The target is a lasso peptide biosynthesis PqqD family chaperone from Actinomycetes.

Target sequence: MIVRLRSTVTIADTEDGVVLLDRRTGRYFQLNVTGSQILRTLLDGSTIDAAVTALTASHGIGQDRARADVGKLIDRLSRARLVAVS

Starting nanobody, numbered sequentially along the chain: QVQLVESGGGSVQAGGSLRLSCAASGYTYKIHAMAWFRQAPGKGDERVAVIFLSAGLINYADSVKGRFTISQDNAKNTVYLQMNSLKPEDTALYYCASPGRGDLEIKFNNWGQGTQVTVSS

The two are predicted to dock like this:
Amino acid sequence: MIVRLRSTVTIADTEDGVVLLDRRTGRYFQLNVTGSQILRTLLDGSTIDAAVTALTASHGIGQDRARADVGKLIDRLSRARLVAVS
Amino acid sequence: QVQLVESGGGSVQAGGSLRLSCAASGYTYKIHAMAWFRQAPGKGDERVAVIFLSAGLINYADSVKGRFTISQDNAKNTVYLQMNSLKPEDTALYYCASPGRGDLEIKFNNWGQGTQVTVSS
Repeated sequence: MIVRLRSTVTIADTEDGVVLLDRRTGRYFQLNVTGSQILRTLLDGSTIDAAVTALTASHGIGQDRARADVGKLIDRLSRARLVAVS
Repeated sequence: QVQLVESGGGSVQAGGSLRLSCAASGYTYKIHAMAWFRQAPGKGDERVAVIFLSAGLINYADSVKGRFTISQDNAKNTVYLQMNSLKPEDTALYYCASPGRGDLEIKFNNWGQGTQVTVSS
């Protein structure tokens, strides 16, 4: 499984996370520290399992909760047309 | 209660300059971005410029790029729009906007009453 930013999406770091600009629509989106960690892990080429493991280690939450959070983020980003999943 | 107050509008001849100001107050949450919009007669709203206050990320509409500059005064919650080389097509009601309390998408749903800019040829 590979998660990539869509080619029209620009990412920029902020103090509190990241901002995404969809240049096609002019829409802006933001992620907090946790969401930014998940996204950057996935964009680095890591698997969903690796992203889940990293999240459990960073935030001290159970694997089932972390997997749900990762899945929810991917779904929200995909529905917003910010990422492509293959 | 969020309040946005624009100032600095007026009439100017083509080729002239104006500087708009937007003072923001009444937020109960951190404001990450501000935008300038304009509404010309008979046209919909156009987002002219966006600034992300802490990151320094700035974006302009193609129609104003190179002529307009958005900036901020960190000490005063004030955002400016410097408008140079004005054209009659820039005639519009200009208003600033800020995000509401946000989820994933940043939506500019707080706005002021605006300040009129009129550019004559």

All structures and binding effects described here are computed, not measured.

What happens when the nanobody has threonine in place of Ser54, leucine in place of Asn59 and alanine in place of Ile106? Predicted binding is much weaker, and no reliable complex emerges. In the starting baseline, Ile106 of CDR3 lies against the target's Tyr28, Phe29 and Gln30. Alanine would give up much of that packing, though the two CDR2 edits may share the blame.

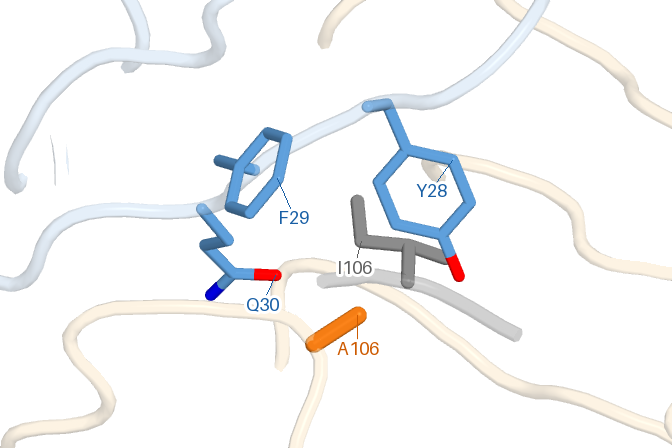
Alanine in place of Ile106 near the target's Tyr28, Phe29 and Gln30, with the old side chain gray, the new one orange and target residues blue. Here and below, any dashes link polar atoms that lie close in one sampled model; some don't hold up in repeat predictions, and the text doesn't count them.

What about leucine in place of His32, in CDR1? This edit is predicted to boost binding, and the variant becomes the baseline. Histidine grazes the target's Asp16 and Gln30, and leucine only Gln30, so the contacts do not explain the gain.

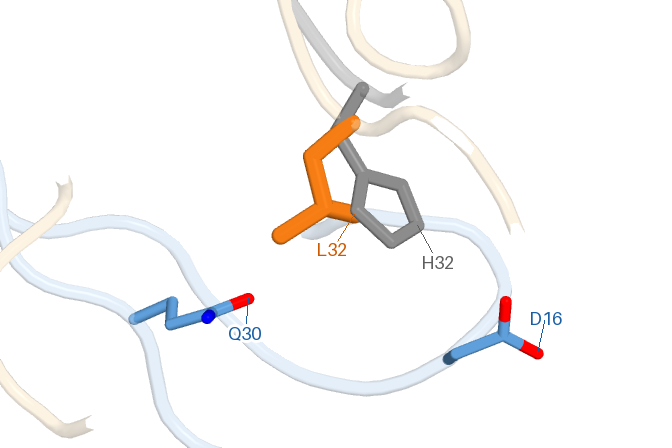
Leucine in place of His32, with the target's Asp16 and Gln30.

How does a variant fare with methionine in place of Phe52, valine in place of Gly102, and tyrosine in place of both Glu105 and Ile106? Predicted binding is far weaker, with no dependable pose. Phe52 normally rests on the target's Val19 and Tyr28, while Glu105 forms a salt bridge with its Arg27. Losing the ring or the charge could be costly, as could crowding at position 106.

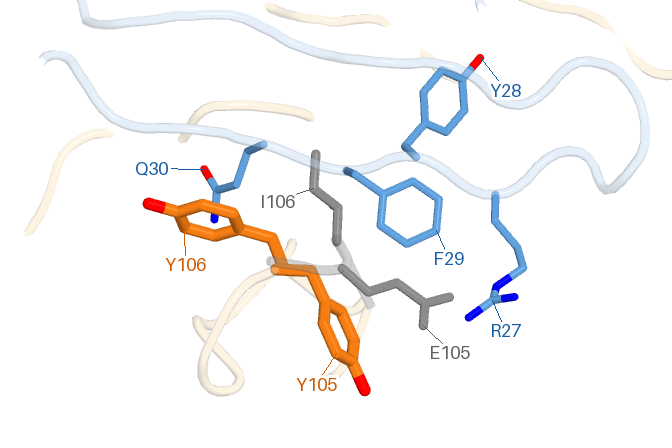
Tyrosines in place of Glu105 and Ile106, laid onto the baseline's pose beside the target's Arg27, Tyr28, Phe29 and Gln30.

Suppose we put asparagine in place of Val50, valine in place of Leu57 and glycine in place of Glu105? These edits are predicted to diminish binding sharply, leaving the pose uncertain. Asparagine makes a hydrophobic contact with the target's Tyr28 polar, and glycine has no side chain to offer its Arg27 or Phe29. Either could matter.

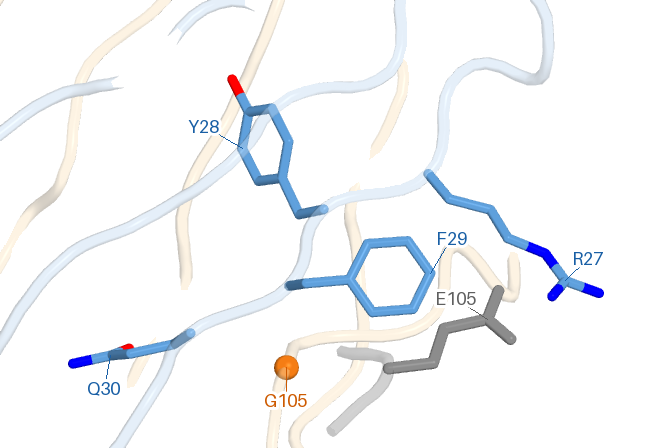
Glycine in place of Glu105, with the target's Arg27, Tyr28, Phe29 and Gln30.

What follows from glutamine in place of Ser54, methionine in place of Leu104 and leucine in place of Glu105? Predicted binding is much weaker. Gln54 hydrogen-bonds to the backbone of the target's Glu15, and Met104 extends to its Leu31 and Leu77. Yet Leu105 can only lean on the target's Arg27, and the nanobody's Lys30 loses its salt bridge to the target's Asp16. Extra packing may be poor compensation for lost charge pairs.

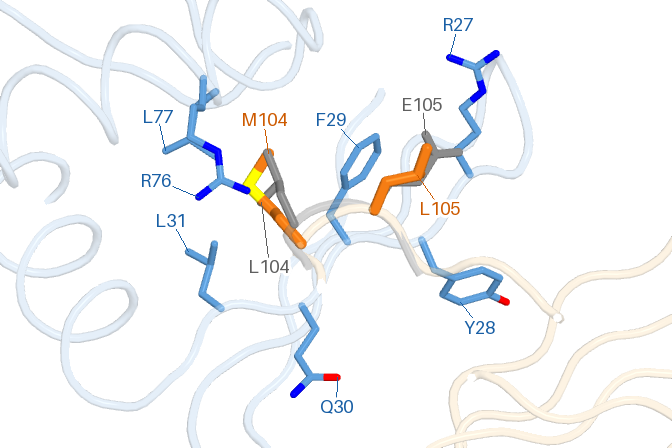
Methionine in place of Leu104 and leucine in place of Glu105, with target residues including Arg27, Phe29, Leu31 and Leu77.

What if Glu105 stays, with glutamine in place of Ser54, tyrosine in place of Ala55 and valine in place of Ile106? This variant is predicted to diminish binding. Val106 preserves isoleucine's contacts, so suspicion falls on CDR2. There Tyr55 gains contact with the target's Glu15 while Gln54 only brushes it, and the larger pair may fit that target loop poorly.

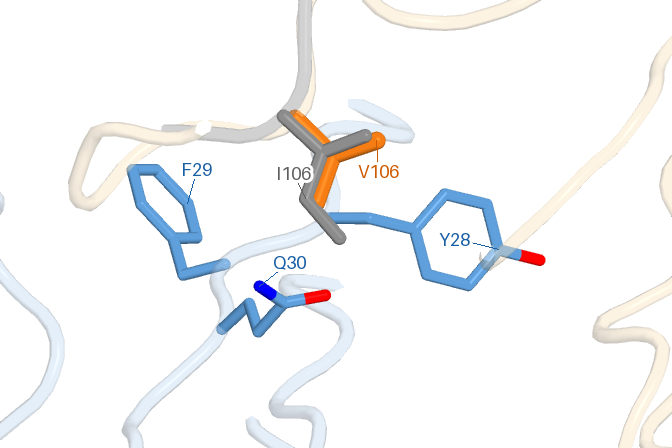
Valine in place of Ile106, with the target's Tyr28, Phe29 and Gln30.

How about leucine in place of Gly100, lysine in place of Arg101, glycine in place of Asp103 and valine in place of Ile106? Predicted binding is stronger, and this becomes the baseline. Val106 holds the same contacts, and Leu100 and Lys101 make no lasting ones. Salt bridges actually disappear, from Asp103 to the target's Arg76 and from Lys30 to the target's Asp16. The contacts leave the gain unexplained, but these pairs appear dispensable.

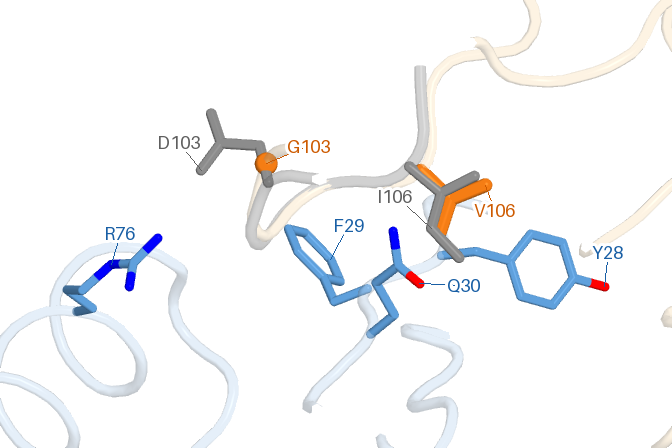
Valine in place of Ile106 and glycine in place of Asp103, with the target's Tyr28, Phe29, Gln30 and Arg76.

What comes of glutamate in place of Ser54, isoleucine in place of Leu57 and histidine in place of Gly102? Predicted binding is weaker. Ile57 settles onto the target's Ala12 and Val19, while His102 makes no consistent contact. Glu54 hydrogen-bonds to the backbone of the target's Glu15 but brings two negative charges together, so repulsion is a plausible cost.

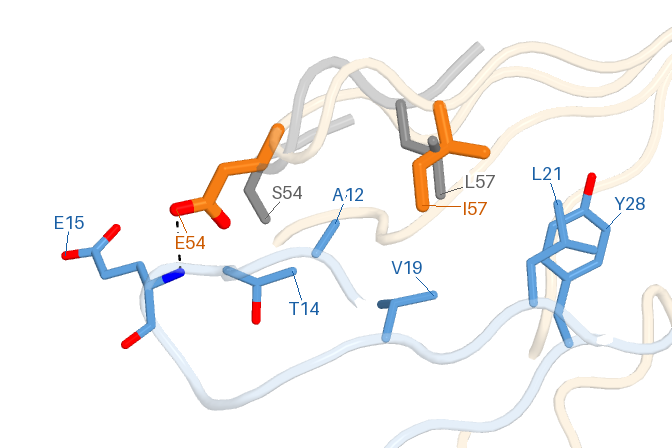
Glutamate in place of Ser54 and isoleucine in place of Leu57, with target residues including Ala12, Thr14, Glu15 and Val19.

And tryptophan in place of Phe52, histidine in place of Ser54 and valine in place of Leu104? The combination is predicted to diminish binding greatly. Trp52 still meets the target's Val19 and Tyr28, but His54 loses touch with its Glu15 and the shorter Val104 misses its Arg76. The bigger rings may be shifting CDR2, though no edit is isolated.

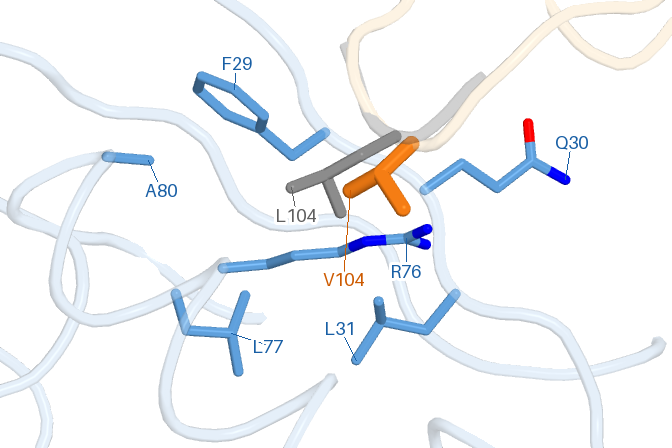
Valine in place of Leu104, with target residues including Phe29, Gln30 and Arg76.

What does tryptophan in place of Asn59 do, alongside valine in place of Leu104 and isoleucine in place of Val106? Predicted binding is essentially unchanged, so the baseline stays. Trp59 spreads over the target's Leu21, Arg23, Thr25, Gly26 and Tyr28, while Ile106 loses its packing on the target's Phe29 and Gln30. Gains and losses may cancel. Val104 reaches the target's Arg76 here, so valine is not always costly.

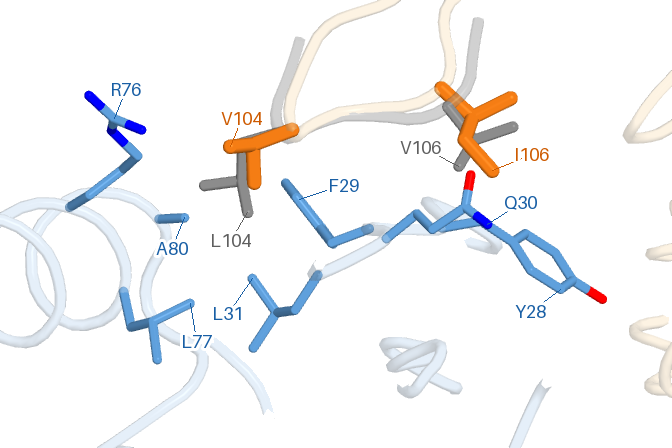
Valine in place of Leu104 and isoleucine in place of Val106, with target residues including Tyr28, Phe29, Gln30 and Arg76.

What does asparagine in place of Ser54 do alone? Predicted binding holds about level, and the edit is not kept. Asparagine sits against the target's Glu15 as serine does, suggesting that this compact, neutral side chain is tolerated.

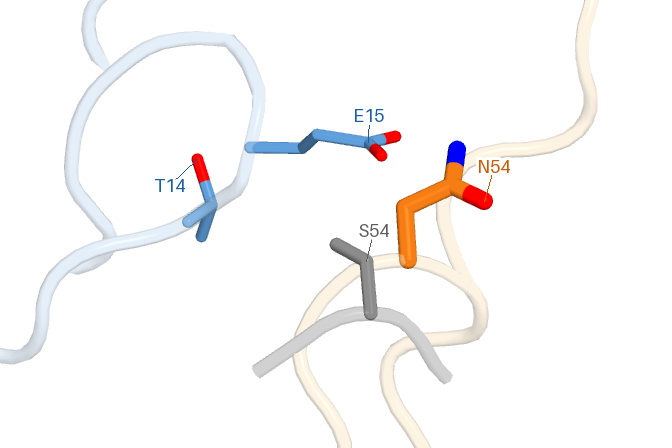
Asparagine in place of Ser54, with the target's Thr14 and Glu15.

What if asparagine in place of Ser54 comes with alanine in place of Pro99 and aspartate in place of Asn109? Together they are predicted to boost binding, and all three enter the baseline. Neither CDR3 edit touches the target steadily, but Leu100 and Gly102 now form backbone hydrogen bonds with the target's Gln30. Lys101 pairs with the target's Asp16, while Lys30 releases the target's Glu15. Since Asn54 alone was neutral, the CDR3 edits probably help by reshaping their loop.

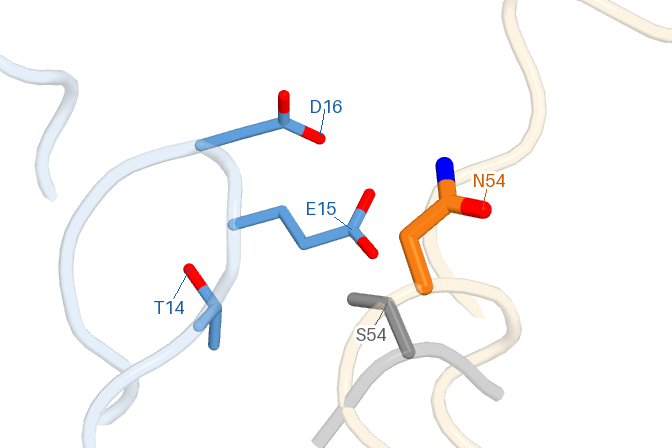
Asparagine in place of Ser54, with the target's Thr14, Glu15 and Asp16.

Where do arginine in place of Lys101, glutamate in place of Gly103 and phenylalanine in place of Leu104 lead? Predicted binding is about the same, and the baseline stands. Arg101 keeps the salt bridge to the target's Asp16, and Phe104 additionally reaches its Leu31, Leu77 and Ala80. The nanobody's Asn59 loses a hydrogen bond to the target's Tyr28, which may offset the wider packing.

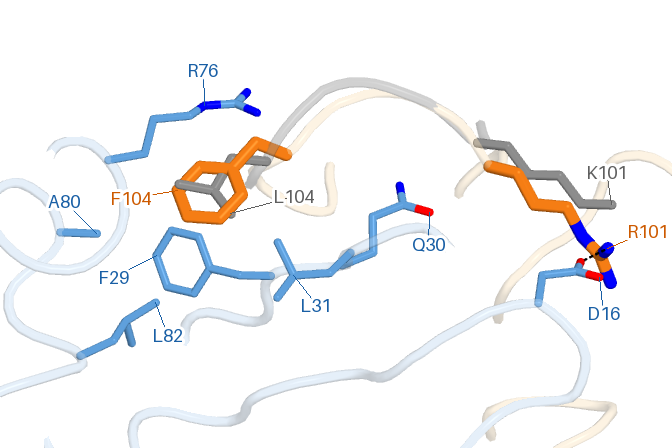
Phenylalanine in place of Leu104 and arginine in place of Lys101, with target residues including Asp16, Phe29, Leu31 and Ala80.

How do valine in place of Met34, arginine in place of Lys101 and isoleucine in place of Val106 fare? They are predicted to diminish binding. Val34 stays off the interface, Arg101 still pairs with the target's Asp16, and Ile106 adds contact with its Val19. However, Leu100 loses its backbone hydrogen bond to the target's Gln30, hinting that CDR3 sits less well.

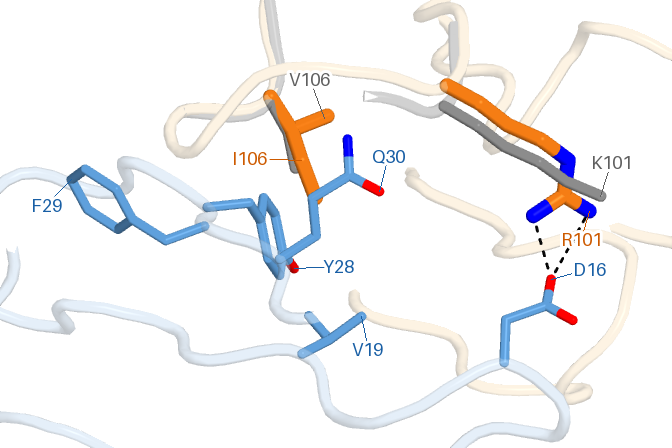
Isoleucine in place of Val106 and arginine in place of Lys101, with target residues including Asp16, Val19, Tyr28 and Gln30.

What about serine in place of Tyr29, isoleucine in place of Met34 and phenylalanine in place of Leu104? Predicted binding is stronger, making this the baseline. Phe104 covers the target's Leu31, Leu77 and Ala80 as well as its Phe29 and Arg76, a largely hydrophobic patch suited to a ring. Lys101 also gains a salt bridge with the target's Glu15. Phenylalanine brought no net gain with other partners, so the CDR1 edits may contribute despite lacking steady contacts.

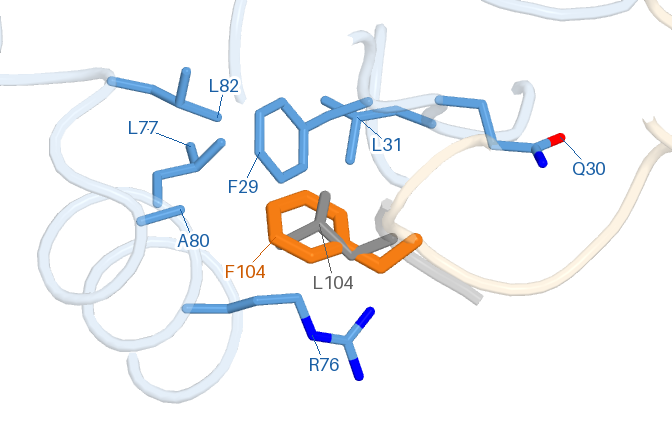
Phenylalanine in place of Leu104, with target residues including Phe29, Leu31, Arg76, Leu77 and Ala80.

What happens with tyrosine in place of Phe52, methionine in place of Leu57 and glutamine in place of Phe104? Predicted binding is far weaker, and no convincing pose remains. Glutamine would put a polar amide on the patch that Phe104 covers, while the CDR2 edits may disturb packing around the target's Val19.

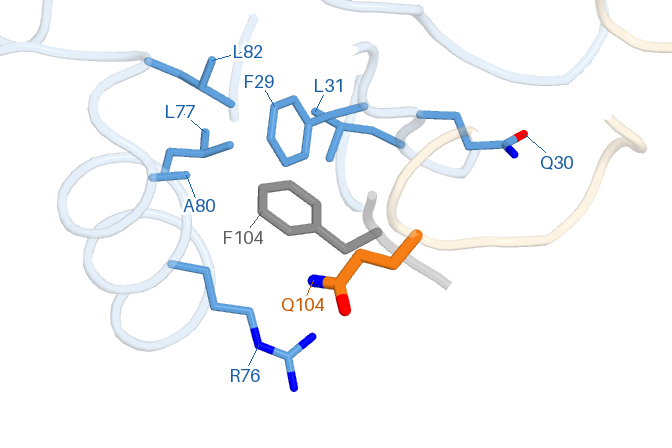
Glutamine in place of Phe104, with target residues including Phe29, Leu31, Leu77 and Ala80.

The best design overall is the baseline that gained Ser29, Ile34 and Phe104, and its predicted binding is far stronger than the starting nanobody's.

Final sequence: QVQLVESGGGSVQAGGSLRLSCAASGYTSKILAIAWFRQAPGKGDERVAVIFLNAGLINYADSVKGRFTISQDNAKNTVYLQMNSLKPEDTALYYCASALKGGFEVKFDNWGQGTQVTVSS

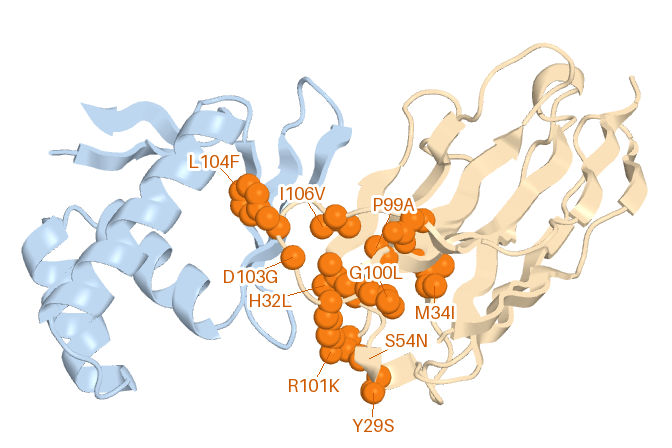
The final complex, with the target pale blue, the nanobody pale orange and side chains that differ from the start as orange spheres.

So what does this target want? The predictions favor a CDR3 that runs along the target strand from Tyr28 to Gln30, held by backbone hydrogen bonds from nanobody residues 104 and 106. They favor a hydrophobic side chain at 104, with phenylalanine reaching from that strand to the target helix at Arg76, Leu77 and Ala80, and a compact branched one such as valine at 106. Glu105 matches the target's Arg27, and Lys101 matches its Glu15 and Asp16. In CDR2, Val50, Phe52 and Leu57 supply hydrophobic cover for the target's Tyr28, Val19 and Ala12, with serine or asparagine at 54. Leucine is favored at 32, and residues off the interface also appear to matter.

The predictions disfavor replacing Glu105 or Phe52, putting bulk or negative charge at 54, making 104 polar, and using a tiny or aromatic side chain at 106. These warnings all come from combined edits, so each is an inference.